The target is thioredoxin from Candidatus Berkelbacteria.

Target sequence: MKENVTLLDFWAAWCGPCKIMHPVIEELEHEFAGKVRVVKVNVDEPTSQKMVEQYQVGAMPTYIVEKDGNVVVQYVGTQSKRTLVEALNKALD

Starting nanobody, numbered sequentially along the chain: QVQLVESGGGVVQAGGSLRLSCAASGSGFRIKTMAWYRQAPGNVRRLVAAIKAGDGGINYEDSVRGRFTISRDNAENTVSLQMNSLKPEDTAIYYCNVKSFNYDLGAEMVSWGQGTQVTVSS

This is the structural model for those sequences.
């Protein structure tokens, strides 16, 4: 199955707010299974450096919604589940 | 957003001393860690010393322990690195690094200074 909507989740192990958001992101993964690809990007992994630079991520957490490879919206910091659900639903329309 | 101003780099003979300074300015954040990193030509950027806010502690790279002293001025949000007994191996660009929490965004922020050159000649 090819999902054309992606949620990028930029996080770090030292990031307290990222720990708060972990269960929210897990709920979204379950609720949007088969519709949205969730990509979790640990900014401390050497292999993530190109993505961190590409999206200019300097704060964690950062959430980016893409449709067909194009950024639709970007959020920095903790977000309500409702905010993320609304963004994903709009991208799926 | 935290803004960083570094100073104090330069050229010095082996055995000499330099003091680096970095002032953090801005509002709406709580500083968690202030640190110095360095990058020698052809190498990756490495931690030199870090100091946590409050009494969370100080950490040094093994090669600088006993020669370098990190300190901070809480009133001015300034971190300093006193570098004594300098060696040619200490030649590098030194970068100020600040980890902070932004209250408005609910986010952990990482800020870097522009870097200051330290050159230790034989």
């Amino acid at each position: 199955m090819k999902e054309n909507v992606t949620l990028l989740d930029f996080w770090a192990a030292w990031c307290g707010p990222c720990k708060i958001m972990h269960p929210v992101i897990e709920e979204l993964e379950h609720e949007f299974a088969g519709k949205v690809r969730v990509v979790k990007v640990n900014v401390d992994e050497p292999t993530s450096q190109k993505m961190v630079e590409q999206y200019q991520v300097g704060a964690m957490p950062t959430y980016i919604v893409e449709k067909d490879g194009n950024v639709v919206v970007q959020y920095v910091g903790t977000q309500s589940k409702r905010t993320l659900v609304e963004a994903l639903n709009k991208a799926l329309d | 957003q935290v803004q960083l101003v570094e100073s104090g780099g330069g050229v010095v003979q082996a055995g000499g001393s330099l003091r680096l300074s970095c002032a953090a300015s801005g509002s709406g954040f709580r500083i968690k860690t202030m640190a110095w990193y360095r990058q020698a030509p052809g190498n990756v950027r490495r931690l030199v010393a870090a100091i946590k806010a409050g009494d969370g502690g100080i950490n040094y790279e093994d090669s600088v322990r006993g020669r370098f002293t990190i300190s901070r001025d809480n009133a001015e949000n300034t971190v300093s690195l006193q570098m004594n007994s300098l060696k040619p191996e200490d030649t590098a660009i030194y970068y100020c690094n600040v980890k902070s929490f932004n209250y408005d965004l609910g986010a952990e922020m990482v800020s870097w200074g522009q870097g200051t050159q330290v050159t230790v000649s034989s």

Every structure and outcome described here is computed rather than measured.

## Variant 1: E108V

Grafting E108V onto the starting design greatly improves its predicted grip on the target. In the binder's CDR3 loop, E108 lies against target W14, C15 and P17 and forms a backbone hydrogen bond with target M60. Valine keeps all but the P17 contact, and binder L105 gains a backbone hydrogen bond with target T78. This largely nonpolar patch probably suits valine better than a charged glutamate, and branching at the beta carbon may favor the extended backbone needed for pairing. E108V is carried forward.

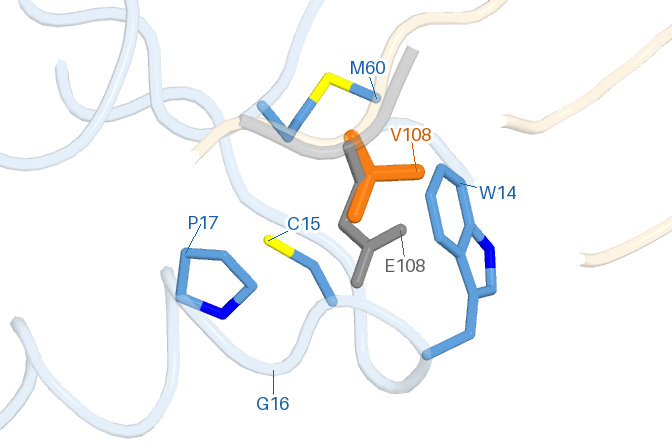
E108V, with the old side chain in gray, the new one in orange, and target W14, C15, G16, P17 and M60 in blue. Only one of the repeated predictions is pictured each time, with dashes for its possible hydrogen bonds; the discussion ignores those that don't recur across predictions.

## Variant 2: V110Y

With V110Y, the binder is predicted to underperform the best design so far. This CDR3 position still touches target W14 and pairs with the backbone of target G58, and tyrosine also reaches target M60. An added contact need not help: the large ring may fit less comfortably beside W14 than compact valine does.

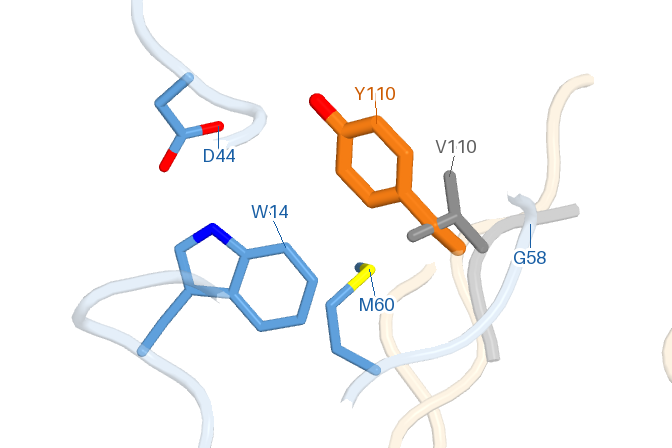
V110Y beside target W14, D44, G58 and M60.

## Variant 3: A107T

For A107T, the computed verdict is a large loss. A107, in CDR3, sits in light contact with target P17, A59, M60, P61, V76 and G77. With threonine, the binder can no longer be placed reliably. Alanine's methyl group appears to occupy a snug hollow with little room for a branched, partly polar replacement.

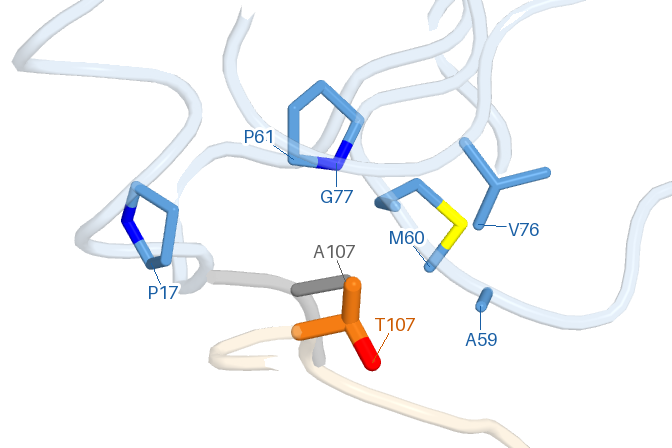
A107T among target P17, A59, M60, P61, V76 and G77.

## Variant 4: V108L

Against the target, V108L is predicted to perform far worse than the best design so far. Valine rests on target W14 and C15 and pairs with M60, whereas the leucine variant yields no dependable binding geometry. Both residues are hydrophobic, so shape is the likelier cause: leucine branches one carbon farther from the backbone.

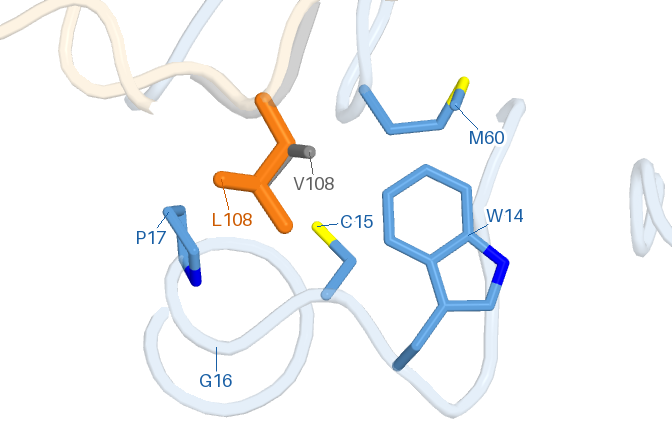
V108L near target W14, C15, P17 and M60.

## Variant 5: K99T + L105P

If K99T + L105P is engineered into CDR3, the target is expected to find the binder a looser partner. K99 leans on target W14, but the shorter threonine makes no lasting contact. Proline, which has no backbone NH, touches target G77 and loses position 105's hydrogen bond with T78, although the backbone of binder G106 gains one to that residue. Either mutation could account for the decline.

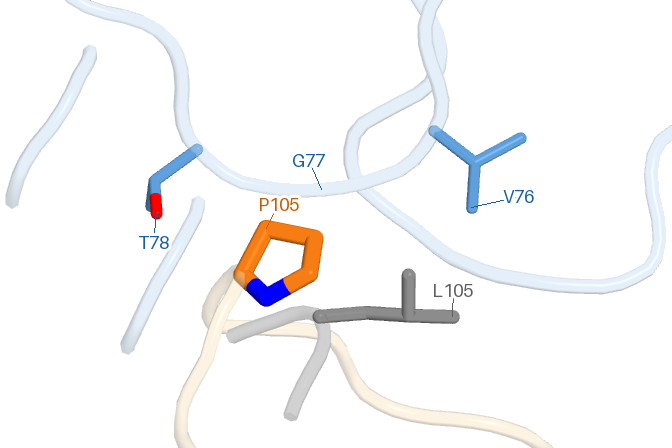
L105P alongside target V76, G77 and T78.

## Variant 6: K99I

The K99I variant is computed to be inconsequential. Isoleucine meets target W14 just as lysine does, which suggests that the contact relies on the hydrocarbon part of the side chain more than on its charge. The binder retains K99.

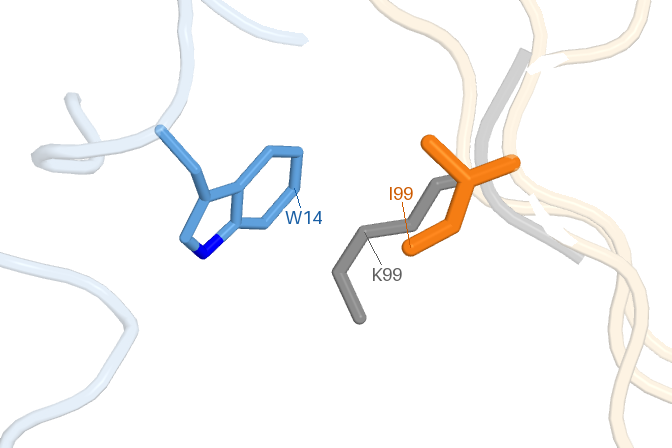
K99I next to target W14.

## Variant 7: K99Y + M109Y

Adding K99Y + M109Y to the best design so far sharply loosens its predicted grip. Both CDR3 positions keep their target partners, W14 for 99 and A59 for 109, but binder V108 loses touch with target C15. The bulky rings may nudge the loop out of position, though neither can be singled out.

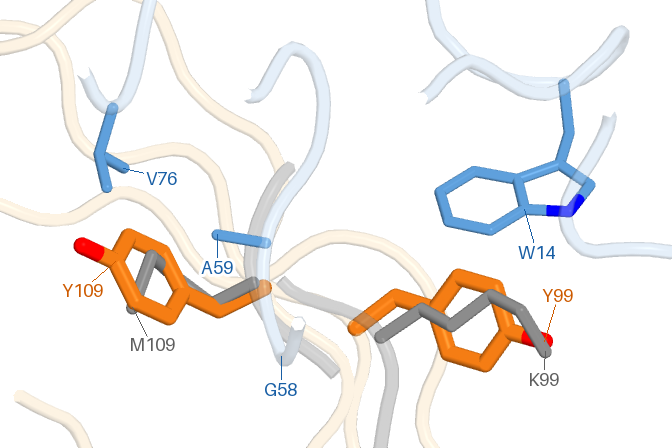
K99Y + M109Y with target W14, G58, A59 and V76.

## Variant 8: V108I

With V108I, the modelled binder performs like the best design so far. Isoleucine preserves the contacts with target W14 and C15 and the backbone bond with M60, and extends to P17. Since its isomer leucine fares so poorly, the beta branch shared by isoleucine and valine looks like the important feature. V108 stays.

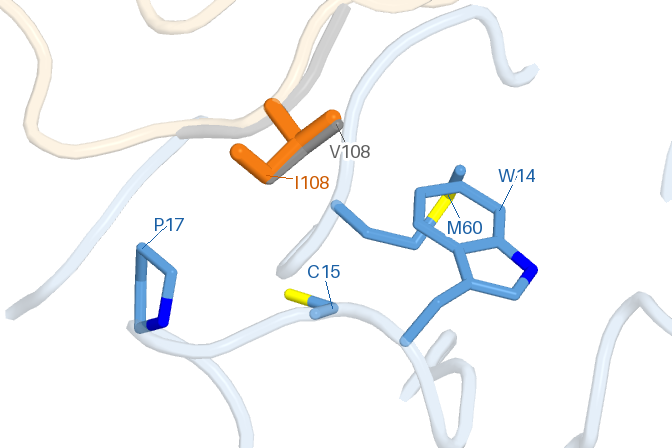
V108I beside target W14, C15, P17 and M60.

## Variant 9: L105I

For L105I, the predicted verdict is neutral. Either residue forms the backbone hydrogen bond with target T78. That interaction uses no side-chain atoms, which may be why a conservative swap matters little. L105 is kept.

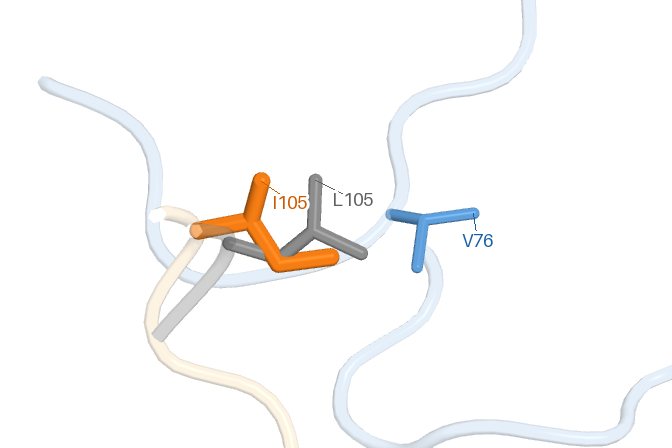
L105I near target V76.

## Variant 10: F101W + V108Y

Against the target, F101W + V108Y is predicted to fare much worse than the best design so far. Tryptophan maintains CDR3 position 101's contact with target P17. Tyrosine keeps valine's interactions and also touches P17, but binder L105 and G106 both lose their backbone bonds with target T78. The larger side chains may lever that part of the loop away, though their separate effects are unknown.

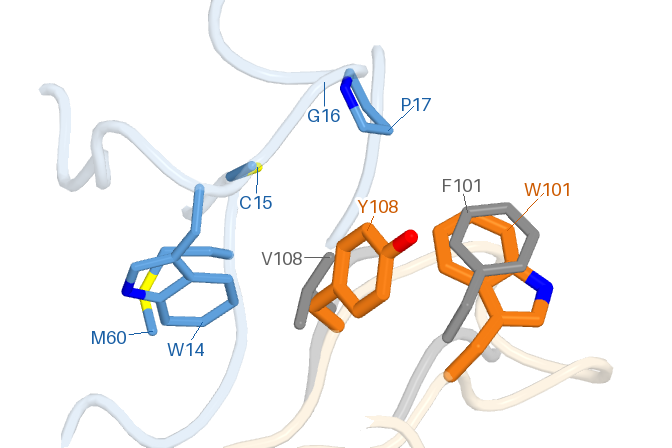
F101W + V108Y with target W14, C15, P17 and M60.

## Variant 11: L105R + V110I

If L105R + V110I is built into the binder, the target is expected to hold it less tightly. Position 105 still pairs with target T78, and position 110 still touches target W14 and pairs with G58. These unchanged contacts do not explain the loss.

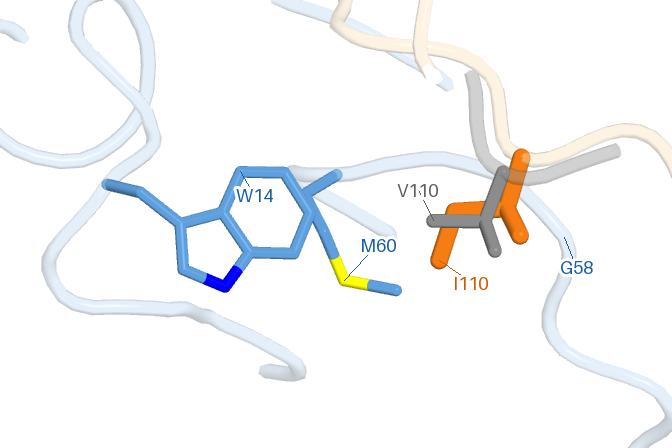
V110I beside target W14, G58 and M60.

## Variant 12: A107I

The A107I variant is computed to be strongly detrimental. Alanine's light contacts around target P61 give way to a complex with no trustworthy arrangement. Isoleucine is nonpolar yet fares like threonine, pointing to crowding by their shared beta branch rather than to polarity alone.

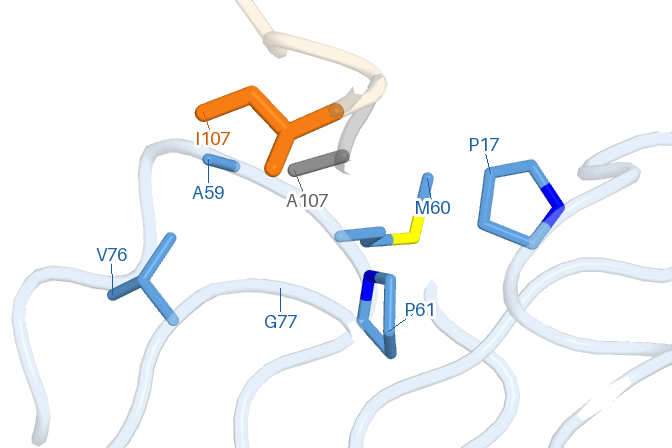
A107I among target P17, A59, M60, P61, V76 and G77.

## Variant 13: A107Y

Grafting A107Y onto the best design so far loosens its predicted grip. Tyrosine settles against target A59, V76 and G77 while giving up alanine's glancing contacts with P17, M60 and P61. The penalty is smaller than for threonine or isoleucine, so size is not the whole story. Lacking a beta branch, tyrosine may be able to turn its ring toward one side of the hollow.

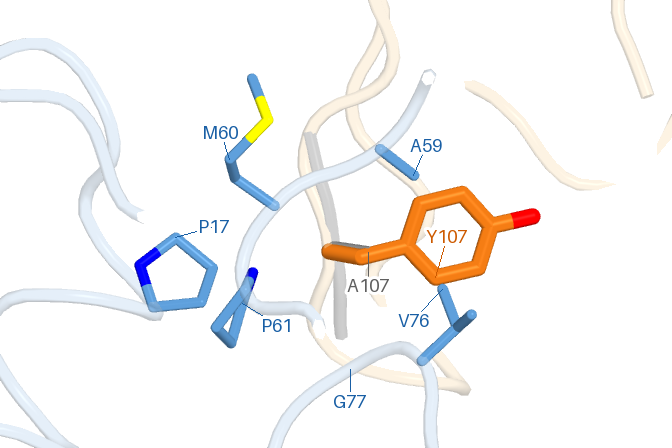
A107Y with target P17, A59, M60, P61, V76 and G77.

## Variant 14: M109F

With M109F, the binder is predicted to outperform the best design so far. Both side chains lie against target A59, so the gain involves no new partner. A rigid, flat ring may cover that small nonpolar residue better than flexible methionine does. The similar M109Y appears in a much poorer variant, where its hydroxyl or the accompanying K99Y could be responsible. M109F is carried forward with E108V.

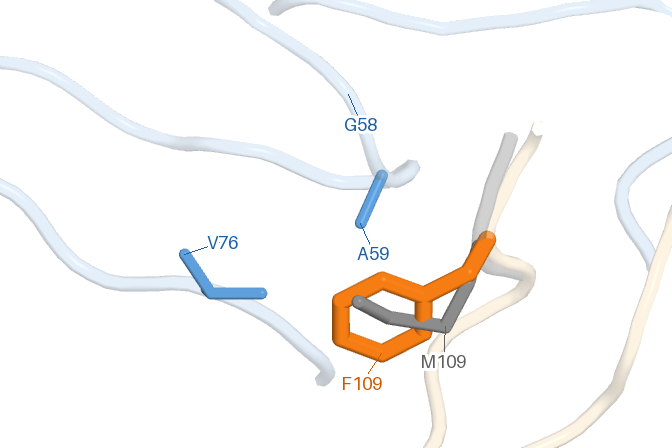
M109F near target G58, A59 and V76.

## Variant 15: K32E + G57A

For K32E + G57A, the computed verdict is a gain. In CDR1, K32 has no consistent contact with the target, and glutamate only grazes target W14. In CDR2, neither glycine nor alanine at 57 engages the target steadily. The contacts leave the gain unexplained, although altered charge or a stiffer loop could contribute. Both mutations are carried forward, with neither credited alone.

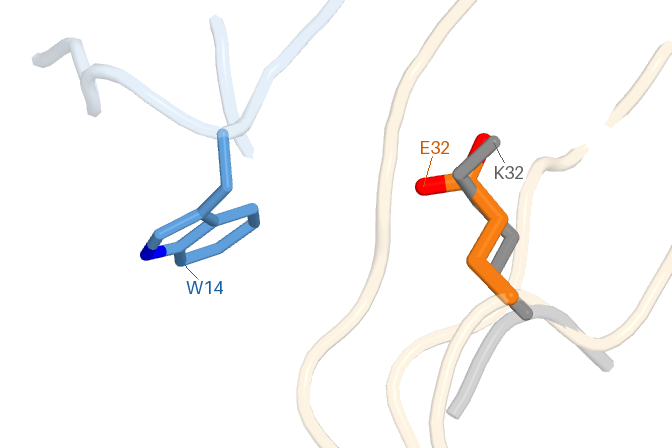
K32E and target W14.

## Variant 16: E32R + A107S

Against the target, E32R + A107S is predicted to perform far worse than the best design so far. Beforehand, binder E32 brushes target W14 and A107 sits in its hollow; afterward, no reliable placement emerges. Serine may bring an unsatisfied hydroxyl into mostly nonpolar surroundings, but the charge reversal at 32 could also be at fault.

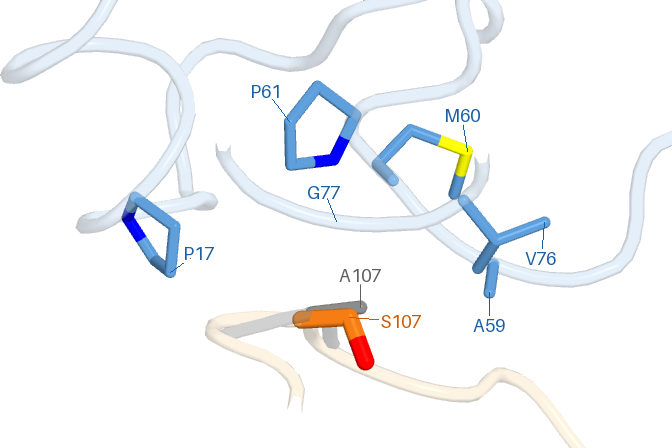
A107S among target P17, A59, M60, P61, V76 and G77.

## Variant 17: L105Y

If L105Y is engineered into the binder, the target is expected to find it a far looser partner. The backbone bond with target T78 survives, and the ring adds a contact with target V76. Nothing in these contacts accounts for so large a drop, though the ring may be awkward to accommodate.

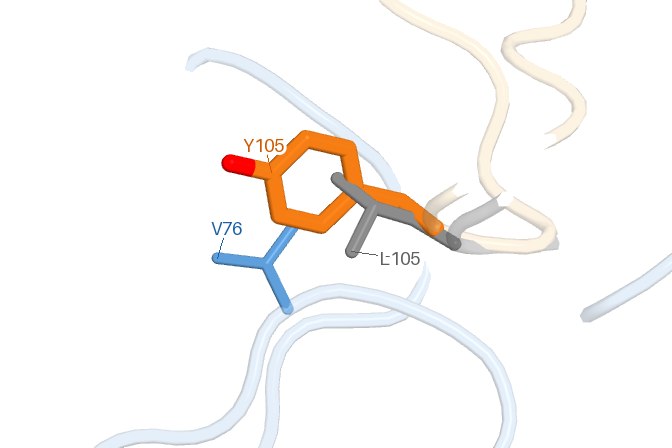
L105Y next to target V76.

## Variant 18: L105V + F109N

The L105V + F109N variant is computed to be detrimental. Valine keeps the backbone bond with target T78 and picks up target V76. Where phenylalanine rests firmly on target A59, asparagine only skims G58 and A59. Losing that nonpolar cover is a plausible cause, although L105V may share the blame.

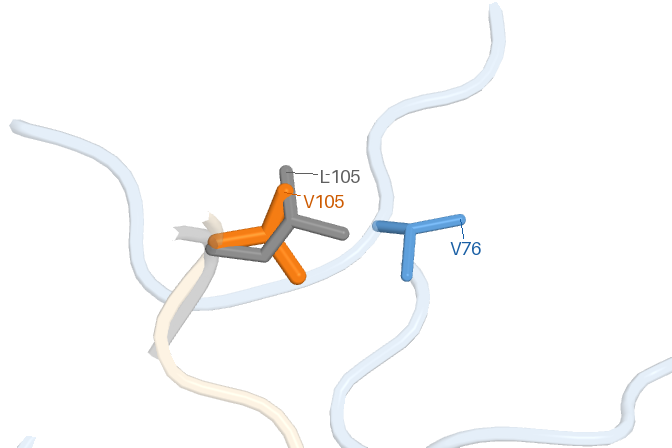
L105V beside target V76.

## The resulting design

The best design overall carries K32E + G57A + E108V + M109F. It is predicted to be far better than the starting nanobody, with moderate confidence in the modelled interface.

Final sequence: QVQLVESGGGVVQAGGSLRLSCAASGSGFRIETMAWYRQAPGNVRRLVAAIKAGDGAINYEDSVRGRFTISRDNAENTVSLQMNSLKPEDTAIYYCNVKSFNYDLGAVFVSWGQGTQVTVSS

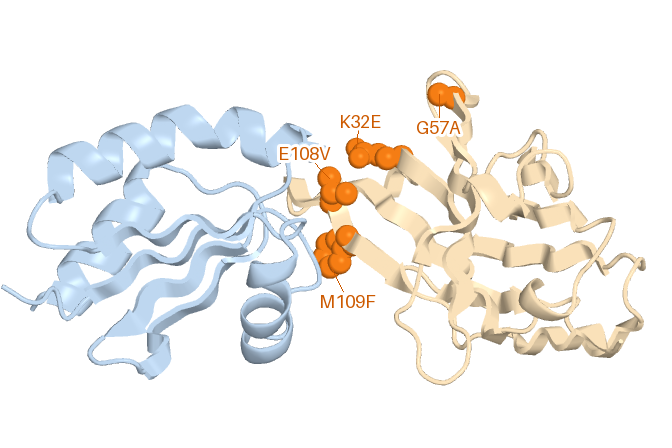
The whole final complex, with the target in pale blue, the binder in pale orange and the side chains that differ from the start as orange spheres.

## What this target wants from a binder

The predictions favor a CDR3 that pairs backbone to backbone with the target: binder L105 and G106 with T78, V108 with M60, and V110 with G58. Along that stretch, they favor closely fitting nonpolar side chains. Binder position 108, which in the final complex touches target W14, C15 and P17, does best with beta-branched valine or isoleucine. Its neighbors do best with alanine at 107, phenylalanine at 109 over target A59, and valine at 110 beside target W14.

Around this core, binder F101 rests on target P17, lysine or isoleucine at 99 reaches target W14, and leucine or isoleucine serves at 105. Binder E32 and A57 help when introduced together, for reasons that remain unclear.

The predictions argue against replacing A107, placing glutamate or leucine at 108, and putting tyrosine at 105 or 110. Several larger side chains touch more of the target yet weaken predicted binding, so side-chain shape and preserved backbone pairing appear to be better guides than added contact.